Q: What surface does this nanobody cover on its target, a putative pterin-4-alpha-carbinolamine dehydratase from the Terrabacteria group?

Target: MSDAADKNVLDDEQITEALAELPGWAHTEGALTFTAKCESAEAAIGLFDKIAAAAENANHHPDVLWSYNEITVDLSSHDVGGVTQRDTRLAKTISGLAEAAGAQVYDGQD

Starting nanobody, numbered sequentially: QVQLVESGGGLVQAGGSLRLSCAASGSISSLHRAGWYRQAPGKQRELVAAILGFRQIVYADSVKGRFTLSRDNAKNTVYLQMNSLKPEDTAVYYCNVLDYREYWGQGTQVTVSS

Backbone model:
Amino acid sequence: MSDAADKNVLDDEQITEALAELPGWAHTEGALTFTAKCESAEAAIGLFDKIAAAAENANHHPDVLWSYNEITVDLSSHDVGGVTQRDTRLAKTISGLAEAAGAQVYDGQD
Amino acid sequence: QVQLVESGGGLVQAGGSLRLSCAASGSISSLHRAGWYRQAPGKQRELVAAILGFRQIVYADSVKGRFTLSRDNAKNTVYLQMNSLKPEDTAVYYCNVLDYREYWGQGTQVTVSS
Repeated sequence: MSDAADKNVLDDEQITEALAELPGWAHTEGALTFTAKCESAEAAIGLFDKIAAAAENANHHPDVLWSYNEITVDLSSHDVGGVTQRDTRLAKTISGLAEAAGAQVYDGQD
Repeated sequence: QVQLVESGGGLVQAGGSLRLSCAASGSISSLHRAGWYRQAPGKQRELVAAILGFRQIVYADSVKGRFTLSRDNAKNTVYLQMNSLKPEDTAVYYCNVLDYREYWGQGTQVTVSS
């Protein structure tokens, strides 16, 4: 189900509402960013593989940094210059993958 | 080899300020993931503040609004500005960097007297 709404740039209020359901995600400089802390470097590699598969299925790809046992993800819709529902939807999928992997998140409550 | 050298600790009265520095030397590639942890006697080491990946900075709830983390990439240095210090901030503060591996500094003592 793809439509023109998928390319609408979300305003700050819409992003704040979406982030309420996305612990550990933050909105800065036109992107959504998230860091998962895994139990090992090997676990981080495994999580990256699952994130990559989800990105391929969505035809929407994040920037990713791997630092030892942590994976950091940055999502933005470069074709329209902002955050769209494609970004918030994939962010939700990535959160589920991180949770299933037993990863910790940096959400200010841990 | 990477070495992290902390400085700026010491004794200060409650309400005072200190600025911690962590200079990274050697073959570090970036400070994309860097921050500070602290450990008081008899307690577990806890996160104080960290730069996460691209641009996010997180703070422990107990220090939000009082501490500010910043970085100077040209000097390979991370700073922790600590304002409105309280006796419960008394701890050894450790610099932490994730790059090729996890790196830790030797720690710097911060003591806040009432």

A: Mostly beta strands and adjoining loops, mixing acidic and hydrophobic side chains. All structures and outcomes here are computed, with nothing measured in a lab. Each variant edits the template, the best nanobody so far.

Q: Which way does binding move with L98F and R101K?

A: Sharply downward, in prediction. In CDR3, Leu98 rests against target Glu70, while Arg101 grazes target Tyr68. The variant has no reliable pose, so its contacts cannot explain why.

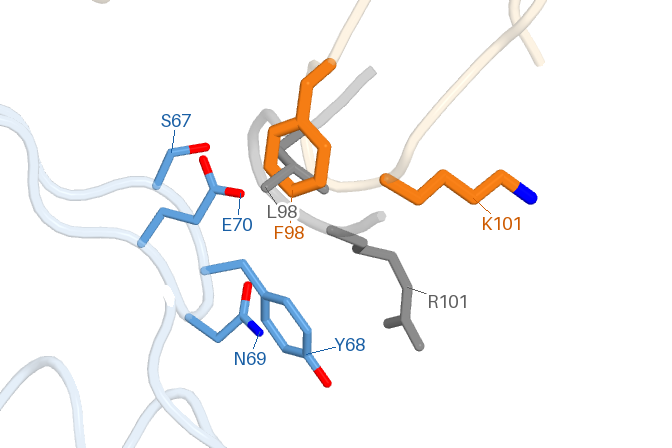
L98F and R101K near target Tyr68 and Glu70, with old side chains gray, new ones orange and target residues blue. The close-ups each come from a single predicted structure, whose polar contacts are dashed; the description keeps to bonds found in a majority of the models.

Q: Are R33E and G53A enhancing, neutral or detrimental?

A: Strongly detrimental to predicted affinity, with no dependable pose. CDR1's Arg33 forms a salt bridge with target Glu70, which glutamate would plausibly repel, though the CDR2 alanine may contribute.

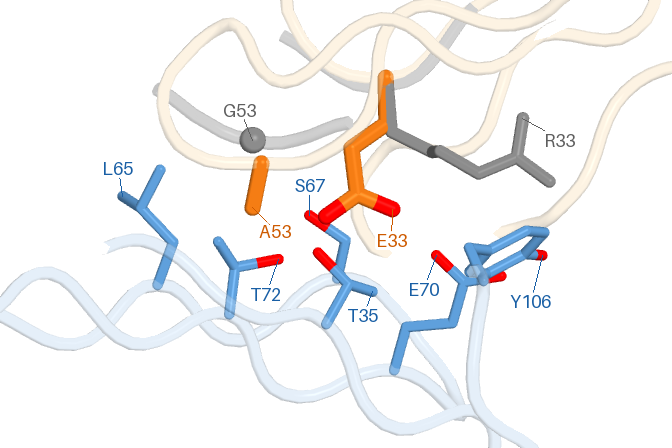
R33E and G53A overlaid on the template's pose, near target Leu65, Glu70 and Tyr106.

Q: How does R33K with F54M rank against the template?

A: Far below in predicted binding, and its placement is uncertain. Lysine keeps the charge but may miss Arg33's hydrogen bond to target Tyr106. Methionine removes a CDR2 ring lying across target strand residues including Leu65 and Thr72.

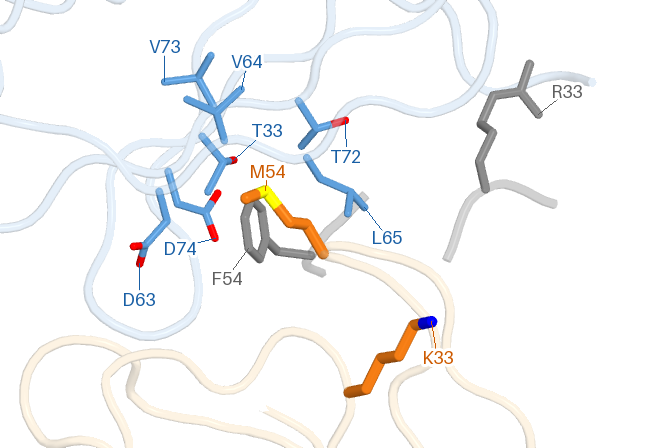
R33K and F54M, with target Asp63, Leu65 and Asp74.

Q: Where do F54N and L98I take binding?

A: Steeply down, as modelled, without a credible pose. Small, polar asparagine probably covers the strands poorly, but isoleucine's branching beside target Glu70 could also matter.

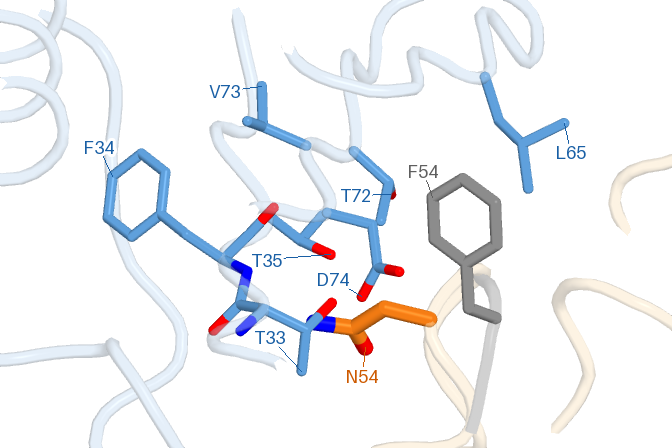
F54N overlaid on the template's pose, near target Leu65, Thr72 and Asp74.

Q: How would you classify Q56R with L98P?

A: Very detrimental in prediction, leaving no trustworthy contacts. CDR2's Gln56 touches target Ala26 and Thr33. Proline could distort CDR3's backbone, though the two effects are inseparable here.

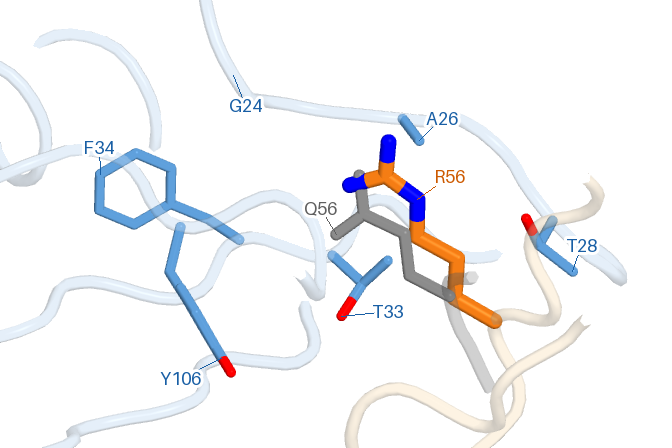
Q56R near target Ala26 and Thr33.

Q: Where does H32N with Q56R rank?

A: About level in predicted binding. Asn32 meets target Leu65, which histidine only brushed. Arg56 keeps glutamine's contacts, adding a salt bridge to target Asp110 and hydrogen bonds to the target backbone at Gly24 and Asp107. These bring no net gain, but tolerance of Arg56 points to proline in the previous loss.

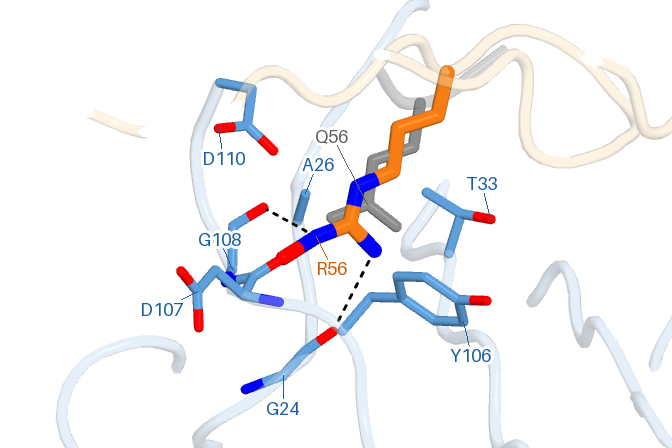
Q56R near target Gly24, Asp107 and Asp110.

Q: Which direction does binding take with Q56R and V58I?

A: Upward, in prediction, making this the template. Arg56 again pairs with target Asp110. Val58 touched target Tyr106; the larger isoleucine also reaches Gly108 and Gln109. Binder Tyr59 and Lys64 gain hydrogen bonds to the backbone nearby, suggesting the edits together secure the target's tail.

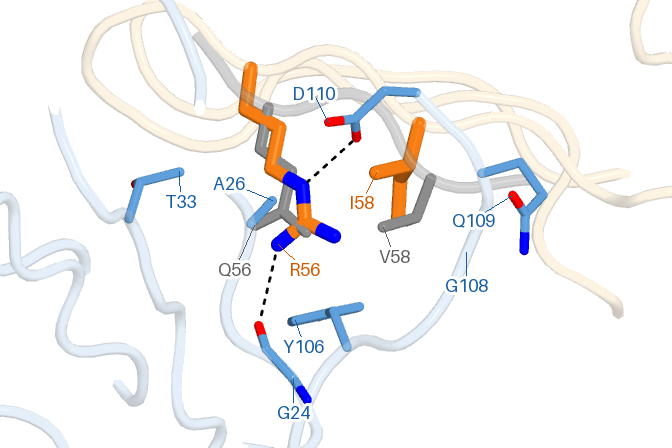
Q56R and V58I beside target Tyr106, Gln109 and Asp110.

Q: What is the effect of L52Y, F54S and I58L?

A: Severely detrimental to computed affinity, with no settled pose. These CDR2 edits may crowd Leu52's place against target Thr35 and Tyr106, uncover the strands beneath Phe54, or disturb the tail contact.

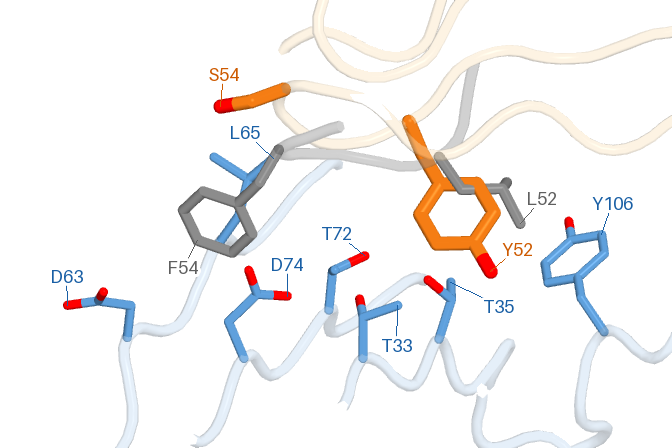
L52Y and F54S overlaid on the template's pose, near target Thr35, Leu65 and Tyr106.

Q: How does the I28S, I58V, L98R variant compare?

A: Its predicted binding is far below the template's, its pose unresolved. Ile28 has no steady target contact, valine shortens the side chain against the tail, and arginine replaces leucine beside target Tyr68 and Glu70. Offering that acid a positive charge is not enough here.

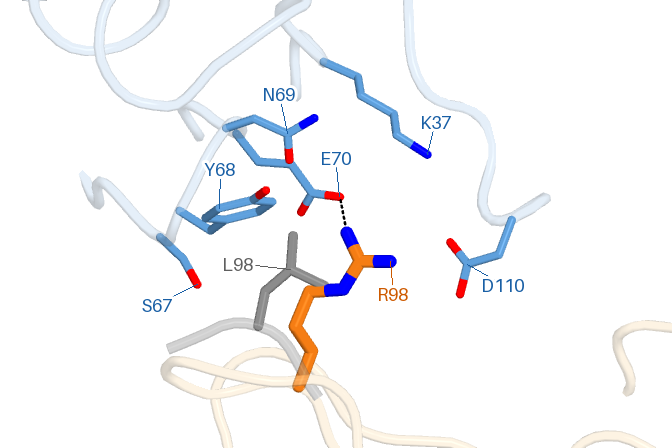
L98R near target Lys37, Tyr68 and Glu70.

Q: How does binding shift with Y100Q and E102K?

A: Far downward, as computed, with no firm placement. In CDR3, Tyr100 skims target Tyr68 and Glu102 leans on it. Losing the ring or reversing the charge could be responsible.

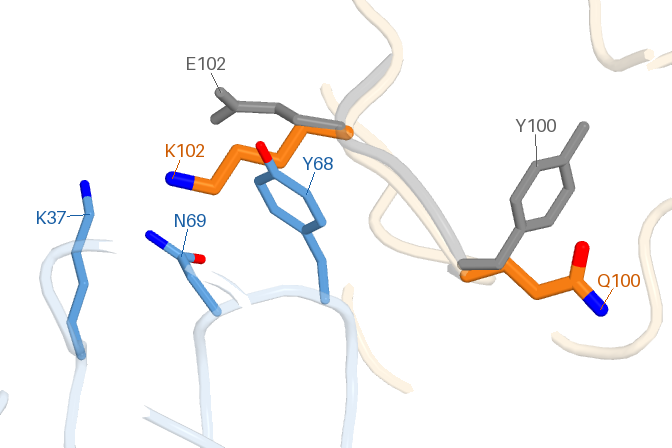
Y100Q and E102K overlaid on the template's pose, near target Lys37 and Tyr68.

Q: Do F54L, R56K and Y59L help, hurt or change nothing?

A: They hurt predicted affinity badly, and no convincing pose emerges. Leucine lacks Phe54's flat face, and lysine may not span target Gly24 and Asp110 as arginine does. Tyr59 bonds to target Gln109 through its backbone, so its side chain's role is unclear.

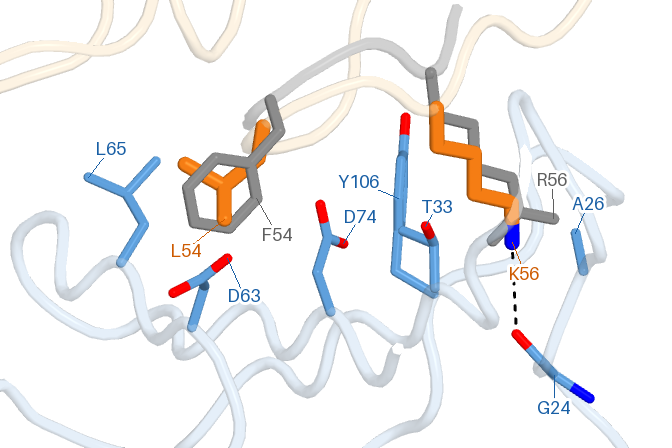
F54L and R56K near target Gly24, Thr33 and Leu65.

Q: Where would you place F54H with I57V?

A: Far below the template in expected binding, without a reliable pose. Ile57 hardly reaches the target's tail, so suspicion leans toward histidine, a smaller, more polar ring over target Leu65.

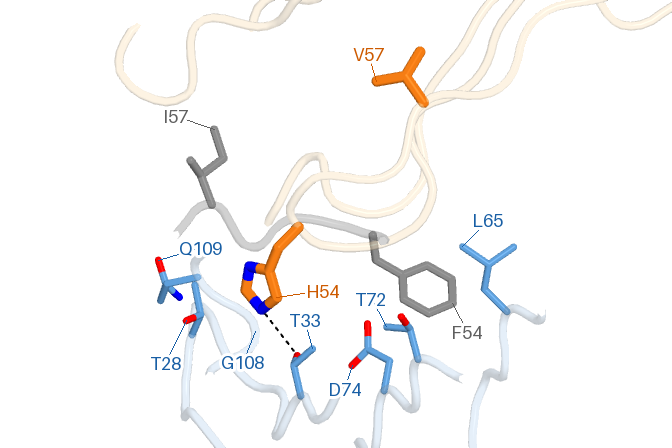
F54H and I57V near target Leu65, Asp74 and Gln109.

Q: Which way do L52R and Y59F move binding?

A: Sharply down in prediction, with the pose in doubt. Phenylalanine could keep Tyr59's backbone bond, so placing a charge against target Thr35 and Tyr106 seems the likelier cause.

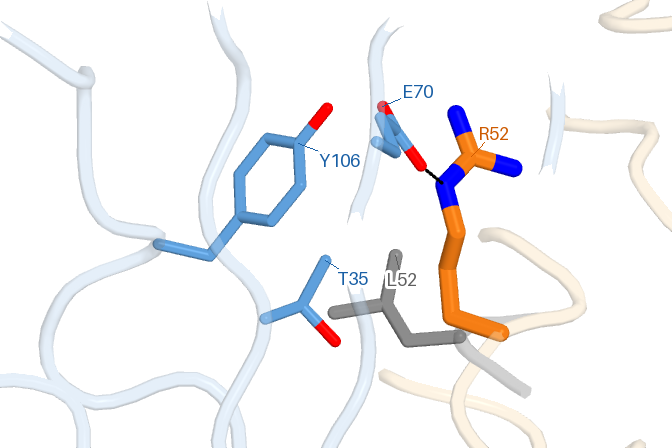
L52R near target Thr35, Glu70 and Tyr106.

Q: How do you classify R55Y with R101E?

A: Enhancing for predicted affinity, and this becomes the template. CDR2's Arg55 formed salt bridges with target Glu29 and Asp74; tyrosine lies against the first and hydrogen-bonds to the second. Glu101, like arginine, only grazes target Tyr68. These contacts leave the gain unexplained.

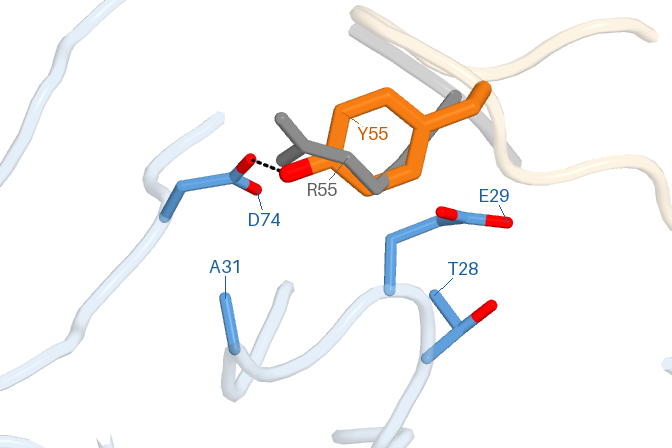
R55Y near target Glu29 and Asp74.

Q: How do F54W, Y55R and L98K rank together?

A: Above the template in predicted binding, so all are carried forward. Trp54 keeps the ring's contacts with target Asp63, Leu65 and Asp74 and regains Val64. Arg55 recovers its salt bridges and bonds to target Glu29's backbone. Where leucine simply touched target Tyr68 and Glu70, Lys98 makes a salt bridge to Glu70 and a hydrogen bond to Asn69. Broader coverage and charge pairing may both help, but no edit is isolated.

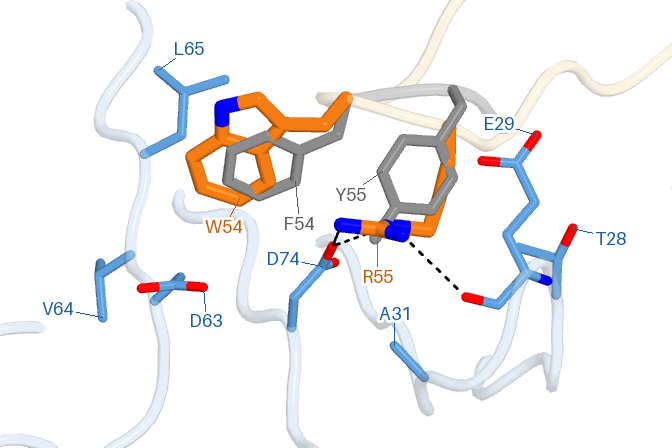
F54W and Y55R near target Glu29, Val64, Leu65 and Asp74.

Q: Where does binding go with L52I and D99N?

A: Far downward, as modelled. Ile52 still touches target Tyr106, and Asn99 keeps the backbone bond to target Tyr68. Elsewhere, binder Leu47 loses Tyr106, Arg55 loses its bond to the target backbone, and Lys98 sits near target Lys37. Removing aspartate may leave those like charges less compensated, or isoleucine may shift the fit.

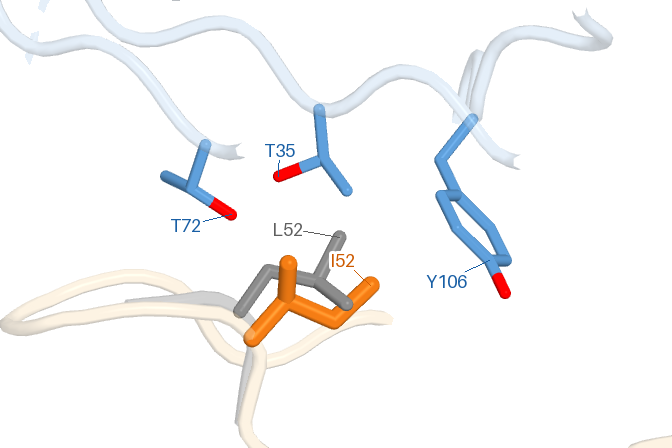
L52I near target Thr35, Thr72 and Tyr106.

Q: Which design is best overall?

A: The one carrying F54W, Q56R, V58I, L98K and R101E. Its predicted binding is far better than the start's, with moderate confidence in the interface.

Its sequence: QVQLVESGGGLVQAGGSLRLSCAASGSISSLHRAGWYRQAPGKQRELVAAILGWRRIIYADSVKGRFTLSRDNAKNTVYLQMNSLKPEDTAVYYCNVKDYEEYWGQGTQVTVSS

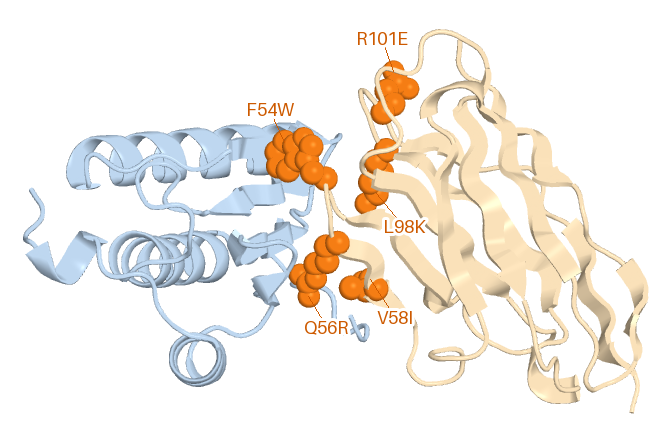
The final complex, with the target pale blue, the binder pale orange and side chains differing from the start as orange spheres.

Q: What does this target want from a binder?

A: The predictions favor a large aromatic at binder position 54 over the strands, with Leu52 and Ile58 against target Tyr106. They favor positive side chains meeting the target's acids: Arg33 and Lys98 at Glu70, Arg56 at Asp110, and Arg55 at Glu29 and Asp74, although tyrosine also serves at 55. Binder Tyr59 and Asp99 add backbone hydrogen bonds.

They disfavor variants that shrink residue 54, replace Arg33 or Leu52, or put phenylalanine, isoleucine, proline or even arginine at 98. Each of those edits comes with others, so recurring patterns deserve more weight than any single loss.